# A nanobody against the tryptophan site of a transglycosylase SLT domain

A tryptophan lies at the centre of this site, with an aspartate beside it and leucines, valines and a tyrosine on the helices nearby. The target is a transglycosylase SLT domain-containing protein from Burkholderiales, and the binder is a nanobody. All structures and effects on binding described here come from computation, not measurement.

Target sequence: MTARRCRPWLLAVWLLGGPAHACWQDAAARYGVNASLLYAIARTESRLDPLARGRTNANGSYDIGLMQINSGWLPTLRRYGIGERQLYDACTNIHIGAWILAQNMRRLGNSWDAVGAYNAADPKKRLAYALKVYRNLPPTVQP

Starting nanobody: DVQLVESGGGLVQPGGSLRLSCAASESTLSKFDMAWYRQGPGEQRELVAVITRGGNTAYADSVKGRFTISRDNAKNMVYLLMSNLRPEDTAVYYCNRNIFGPWGQGTQVTVSS

The two are predicted to dock like this:
């Protein structure tokens, strides 16, 4: 296990169940990422539908919920009491998405590459994805 | 901290063309994905075009087919060729390697009859 564990924060999020606005700000603060960027990713991934389930990928994985968390994370997440059912909870899903984005930002910096890595490994697909995310930023945010 | 300098703006009639340039004095731009942004009067800053280190490009829908981003790694320059300009293209144009700043002074483009 090479990533820093976030067990206490993930469990606390489940118990609070706050409103959607509070979940964006709370997740952003906890993982050190931009809240408007999280919102833009969710709009891009699911059009803000917490019940979205992506099509099955070639490797058998699929994407779950508001921020389209890949099912490949489930073995790791189950150690914290988070299964597929819990990822359909919007606040839980937002927190996991923020944690993934934070890992990309630590590795790649505050960059288009880090945003694109949320969705794709291929550089061309990363760029197309990052542009979609940028177009979904709330109108009041200055990049 | 890299300082980026935008140039090449000016006053142009609708349908005209301009070429914007982006230079850095103390950094090798070829190591970064680079982007052009613009901010019109009373508007939020918007992304216009991106070019990756490997030369892949992408554009906002509003400028696709009219604008071309390019880079010249030997000269350490990034360019935006703007063609068939429209009044709504009037803005201050910025280049940057970051999503949320920091920003230079930019270069003003004004499209008016």
């Amino acid at each position: 296990m090479t990533a820093r564990r976030c067990r206490p924060w993930l469990l606390a999020v489940w118990l609070l169940g706050g409103p959607a606005h509070a979940c964006w700000q709370d997740a952003a603060a906890r993982y050190g990422v931009n809240a408007s960027l999280l919102y833009a990713i969710a709009r891009t991934e699911s059009r803000l539908d917490p019940l979205a389930r992506g099509r099955t990928n070639a490797n058998g994985s699929y994407d779950i919920g508001l921020m389209q968390i890949n099912s490949g994370w489930l073995p790791t997440l189950r150690r914290y009491g988070i299964g597929e059912r819990q990822l359909y909870d919007a606040c839980t899903n937002i927190h996991i998405g923020a944690w993934i984005l934070a890992q990309n930002m630590r590795r790649l910096g505050n960059s288009w590459d880090a945003v694109g890595a949320y969705n794709a490994a291929d550089p061309k697909k990363r760029l197309a994805y990052a542009l979609k995310v940028y177009r979904n930023l709330p109108p009041t945010v200055q990049p | 901290d890299v300082q980026l300098v935008e140039s090449g703006g000016g006053l142009v009639q609708p349908g005209g063309s301009l070429r914007l340039s982006c230079a850095a004095s103390e950094s090798t731009l070829s190591k970064f994905d680079m982007a052009w942004y613009r901010q019109g009067p009373g508007e939020q800053r918007e992304l216009v075009a991106v070019i990756t280190r490997g030369g892949n490009t992408a554009y906002a829908d509003s400028v696709k087919g009219r604008f071309t981003i390019s880079r010249d790694n030997a000269k350490n320059m990034v360019y935006l060729l703007m063609s068939n300009l429209r009044p709504e293209d009037t803005a201050v144009y910025y280049c940057n390697r970051n999503i949320f700043g920091p920003w230079g002074q930019g270069t003003q483009v004004t499209v008016s009859s």

Numbering is sequential along each chain and follows no antibody scheme. Substitutions are always in the binder; N34, L37 and every cited residue above position 101 belong to the target. Each round modifies the template, the best design so far, and is compared with it.

Initially, the binder's framework Y37 hydrogen-bonds to the tryptophan, W112, while L47 rests against W112, L131 and Y134. CDR2 covers L127, and CDR3 reaches W112 and N34.

## The binder loops around W112 and D113

Round 1 combines D33Y in CDR1 with I99G in CDR3, and scores far below the template. D33 sits near the like charge of D113, and I99 lies against S111 and W112. The variant has no reliable pose, but losing the isoleucine's packing may outweigh any relief of repulsion.

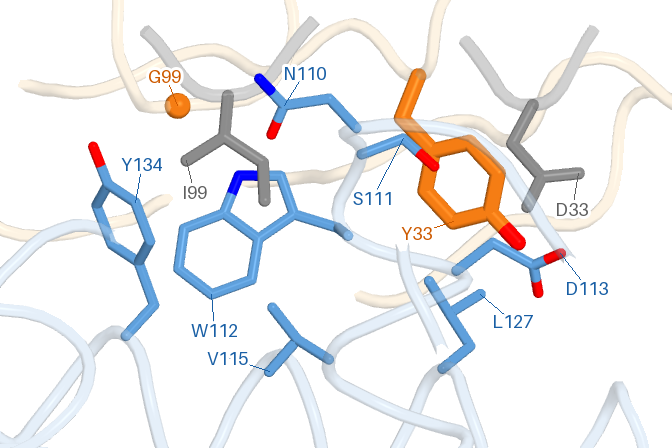
D33Y and I99G near target S111, W112 and D113, with old side chains gray, new ones orange and target residues blue. Only one of the repeated predictions is pictured each time, with dashes for its possible hydrogen bonds; the text counts only contacts that most of the models share.

In round 2, D33H with T57S is predicted to be neutral. H33 replaces the acid and contacts S111 and D113, while CDR2 position 57 only grazes L127 with either side chain. Removing the negative charge is apparently not enough here, and the starting design remains the template.

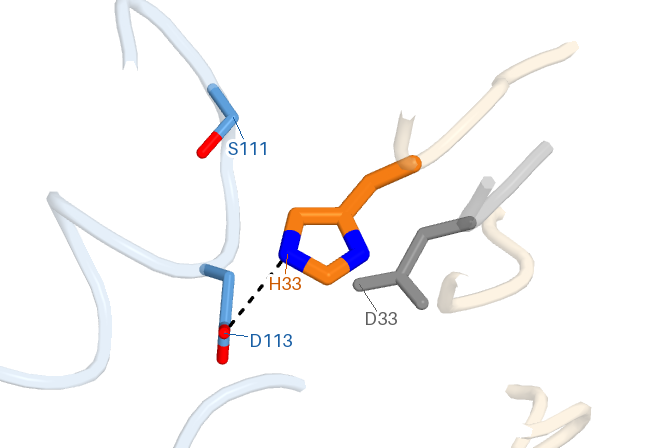
D33H beside target S111 and D113.

Round 3 introduces T52N in CDR2 and N98S in CDR3, giving a much better predicted binder. N52 keeps the threonine's contact with L127 and adds a hydrogen bond to D113, a natural partner for an amide. N98 only brushed N110, and S98 has no persistent contact. Elsewhere, binder D33 and R53 gain hydrogen bonds to the backbones of D113 and L108, respectively, and V50 meets W112. Either substitution could be responsible, and both are carried forward.

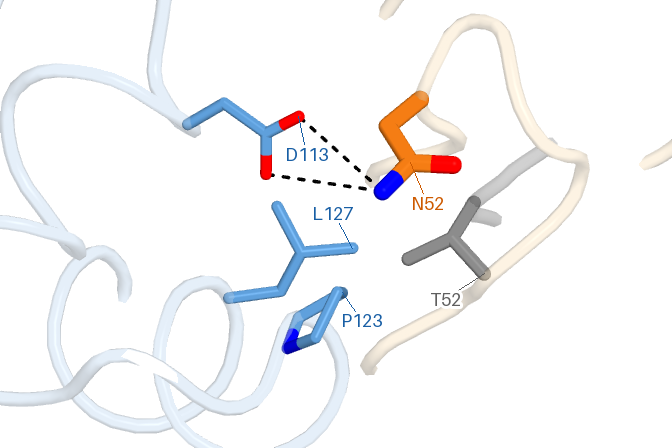
T52N with target D113, P123 and L127.

Round 4 pairs D33I with I99L, and the result scores above the template. I33 removes the charge near D113, hydrogen-bonds to it through its own backbone, and lies against W112, R126 and L127. L99 keeps W112 and exchanges S111 for Y134. The pose shifts: binder F32, A35 and Q44 gain contacts, while the N52 hydrogen bond and some framework packing disappear. Better coverage of nonpolar surface plausibly compensates, and this variant becomes the template.

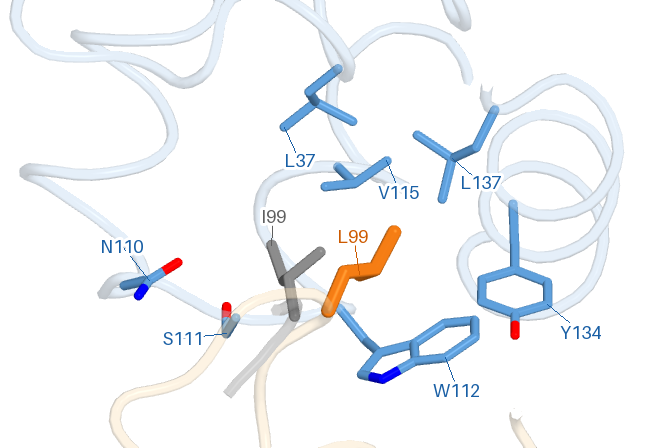
I99L among target L37, S111, W112 and Y134.

## CDR3 along the N110–W112 segment

The substitutions of round 5, A35D, S98L and F100S, are together predicted to be strongly deleterious. In the template, A35 touches W112, S98 lies against N110 with its backbone hydrogen-bonded to W112, and F100 covers N34, L37 and L137. No dependable pose emerges. A charge beside the tryptophan, crowding at 98 and loss of the aromatic ring are all possible causes.

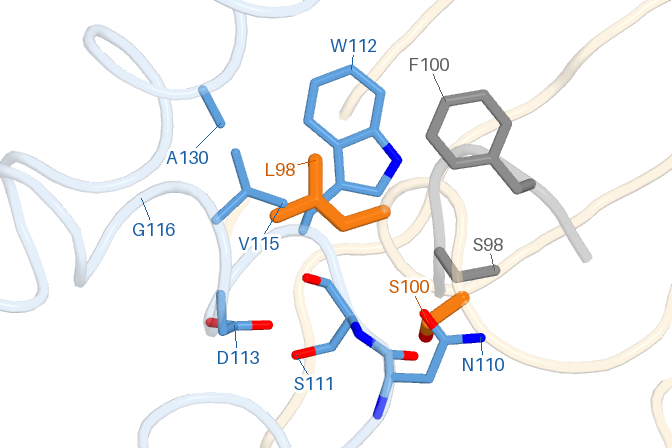
S98L and F100S, with the variant laid onto the earlier pose, near target N110, S111 and W112.

Round 6 tests N56D, R97G and S98K, which yield a far poorer predicted binder. Position 56 moves from grazing L127 to touching K124, and G97 preserves the arginine's main-chain hydrogen bond with W112. K98, however, only skims N110, S111 and W112, without the serine's backbone bond. Binder F32, I33 and V50 also lose contacts, although Y37 regains Y134. The long lysine or the flexible glycine may unsettle the loop.

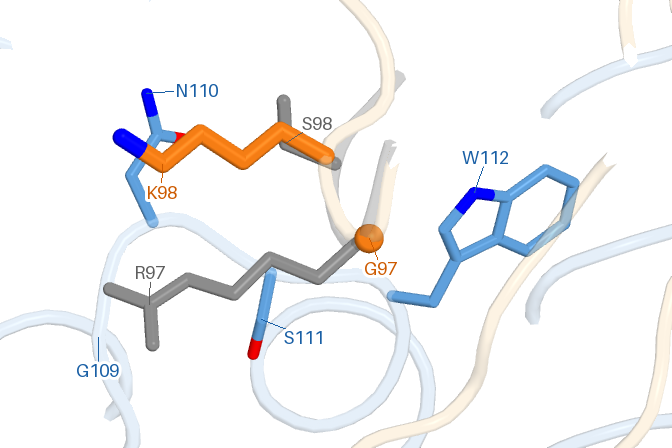
S98K and R97G along target G109, N110, S111 and W112.

With S98I, L99V and G101L, round 7 falls far below the template. The original residues supply backbone hydrogen bonds from S98 to W112 and from G101 to N110, with L99 against W112 and Y134. The variant cannot be placed with confidence. Added bulk may obstruct the close backbone approach, and valine has less reach than leucine.

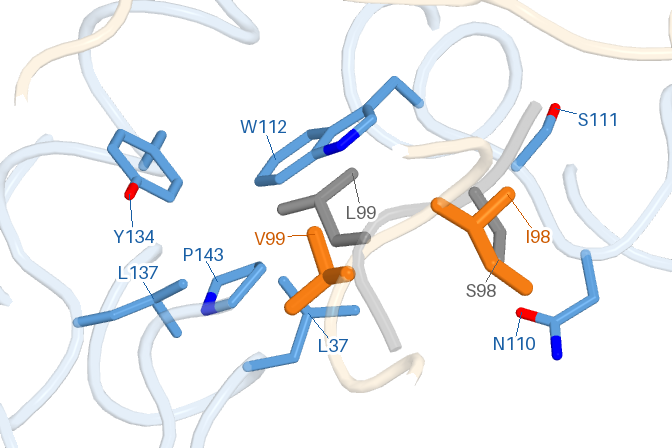
L99V and S98I near target N110, W112 and Y134.

## The hydrophobic pocket between W112 and Y134

Round 8 brings together F32I, R53S and L99F, a combination predicted to be beneficial. F99 extends the leucine's contacts with W112 and Y134 to L37, V115, A130 and V133, as expected of a larger ring filling a nonpolar pocket. I32 gives up the phenylalanine's contact with S111 and only brushes D113, while position 53 has no stable partner before or after. Binder Y37 recovers Y134 and R97 bonds to the L108 backbone, though L47 loses a backbone bond to Y134 and V50 loses L131. F99 is the likeliest contributor but is not tested alone. All three substitutions enter the template.

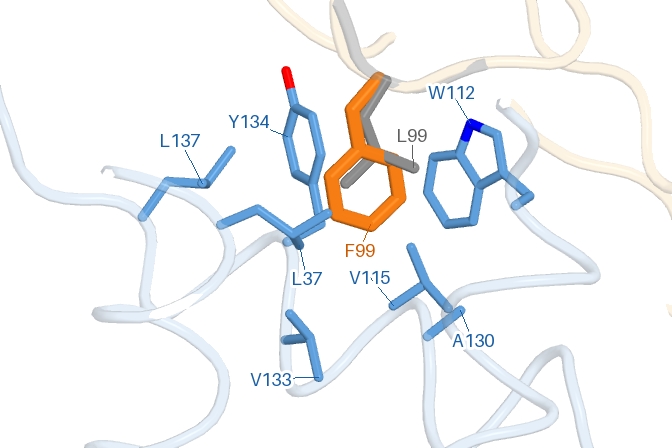
L99F among target L37, W112, V115, A130, V133 and Y134.

In round 9, S98L, F99G and F100S produce a much poorer predicted binder. They remove the ring in the pocket and the ring over N34, L37, L137 and P143, and enlarge the residue beside N110. No credible pose results, consistent with the loss of CDR3's main hydrophobic surface.

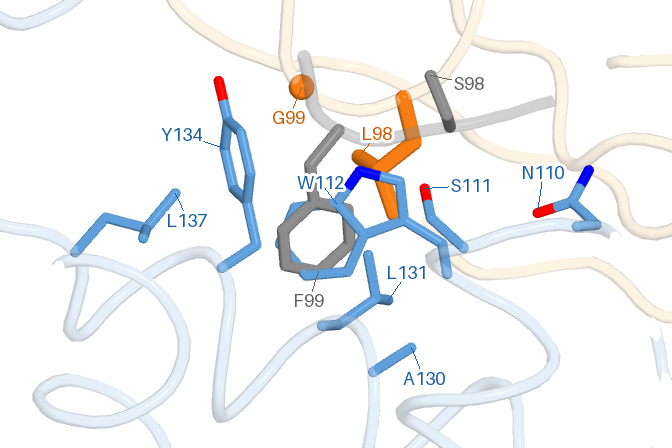
F99G and S98L near target N110, W112 and Y134.

Round 10 couples A58L with F99G and scores far below the template. CDR2 position 58 stays peripheral, grazing L131 and now R135. G99 retains only a faint contact with W112, and binder S98 gains S111 but loses its backbone bond to W112. The emptied pocket is the most direct explanation, although A58L may contribute.

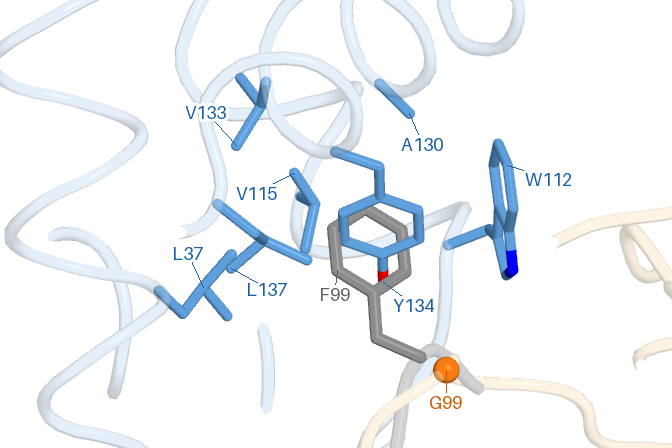
F99G with target L37, W112, V115 and Y134.

For round 11, S98F and F100R are predicted to be highly deleterious. F99 is retained, yet no trustworthy pose is found. A ring may crowd the serine's place beside N110, and a charged arginine seems ill suited to the leucines that F100 covers.

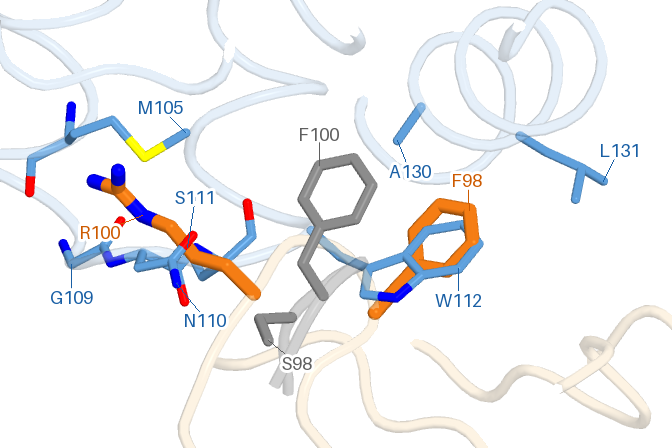
S98F and F100R, with the variant laid onto the earlier pose, near target N110, S111 and W112.

K31G, S98F and F99G make up round 12, which scores well below the template, by a large margin. K31 in CDR1 only skims D113, so the CDR3 changes probably matter more. The pose is too uncertain to interpret, but a ring at 98 does not appear to stand in for one at 99.

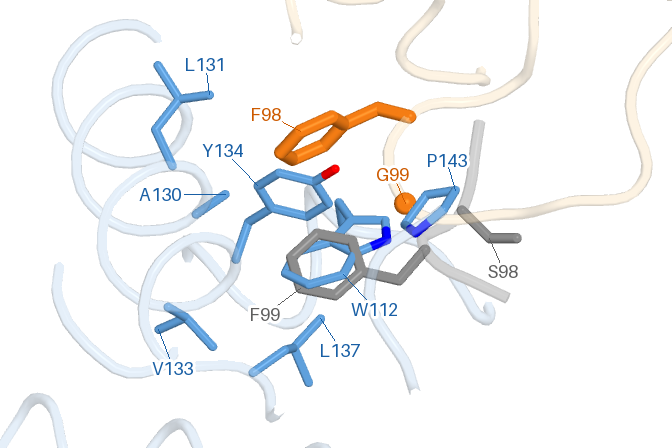
F99G and S98F near target W112, A130, V133 and Y134.

Round 13 applies I33V, S98F and F99W, and the variant is a far poorer predicted binder. V33 keeps only W112 among the isoleucine's partners. F98 contacts M105, N110, S111 and V115 but lacks the backbone bond to W112. W99 stays in the pocket, reaching L137 while losing A130 and V133. Binder V50 regains L131, but the R97 bond to L108 and the G101 bond to N110 disappear. The larger rings may displace the loop from its hydrogen-bonding position.

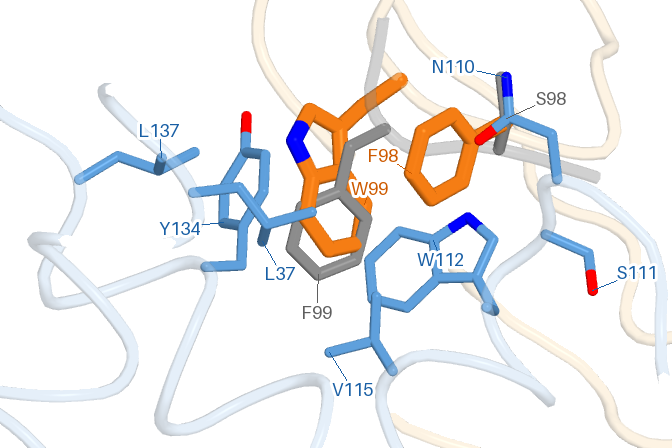
F99W and S98F among target L37, N110, W112, V115 and Y134.

## The surface beside D113 and L127

In round 14, I33N with F99S is predicted to be severely deleterious. Polar side chains replace both the isoleucine against W112 and L127 and the phenylalanine in the pocket. The model offers no reliable pose; presumably neither replacement can cover these nonpolar surfaces.

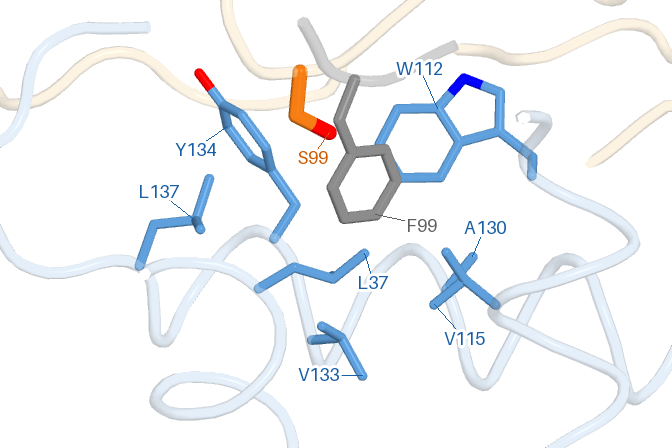
F99S with target L37, W112, V115 and Y134.

Round 15 combines I33E, V50T and N52D, and scores far below the template. E33 hydrogen-bonds to the backbones of W112 and D113 but leaves R126 and L127. T50 keeps L127 and loses W112, while D52 trades contact with L127 for a place near the like charge of D113. Binder Q44, L47 and A58 gain contacts, but A35 loses W112 and R97 loses its bonds to L108 and W112. Repulsion and poorer coverage of the tryptophan probably both contribute.

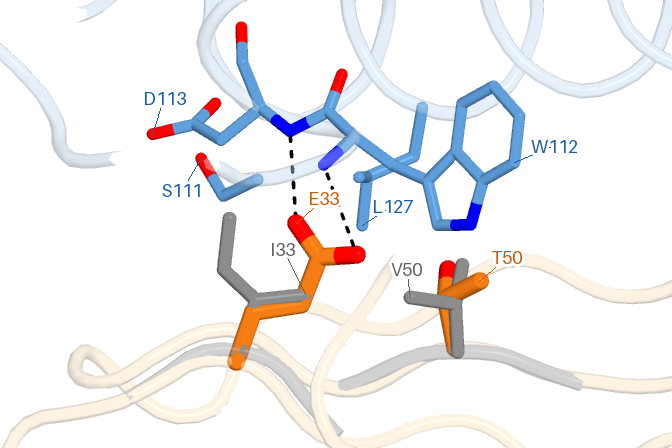
I33E and V50T, with the old binder laid onto the new pose, near target S111, W112, D113 and L127.

## What the target asks of a binder

The best design overall comes from round 8 and carries F32I, D33I, T52N, R53S, N98S and I99F. It is a far better predicted binder than the starting nanobody, and its interface is modelled with confidence.

Final nanobody: DVQLVESGGGLVQPGGSLRLSCAASESTLSKIIMAWYRQGPGEQRELVAVINSGGNTAYADSVKGRFTISRDNAKNMVYLLMSNLRPEDTAVYYCNRSFFGPWGQGTQVTVSS

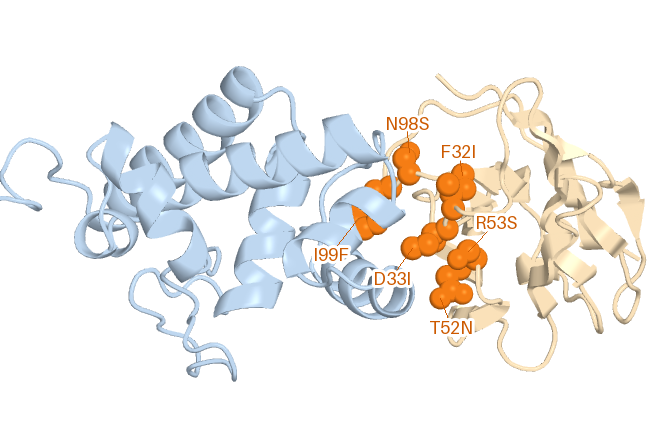
The final complex, with the target pale blue, the binder pale orange and side chains that differ from the start as orange spheres.

The predictions favor surrounding target W112 with nonpolar side chains: binder I33, A35, L47 and V50, supported by a hydrogen bond from Y37. They favor phenylalanine at 99 for the pocket between W112 and Y134, and another at 100 over target L37 and L137. Small residues at 98 and 101 appear to let the CDR3 backbone hydrogen-bond to N110 and W112, with R97 also engaging L108. A neutral asparagine suits position 52 beside L127.

The predictions disfavor designs with bulky residues at 98, small or polar residues at 99 or 100, or added acids near W112 and D113. Because every round changes several residues, these preferences are inferred from combinations and are not isolated effects.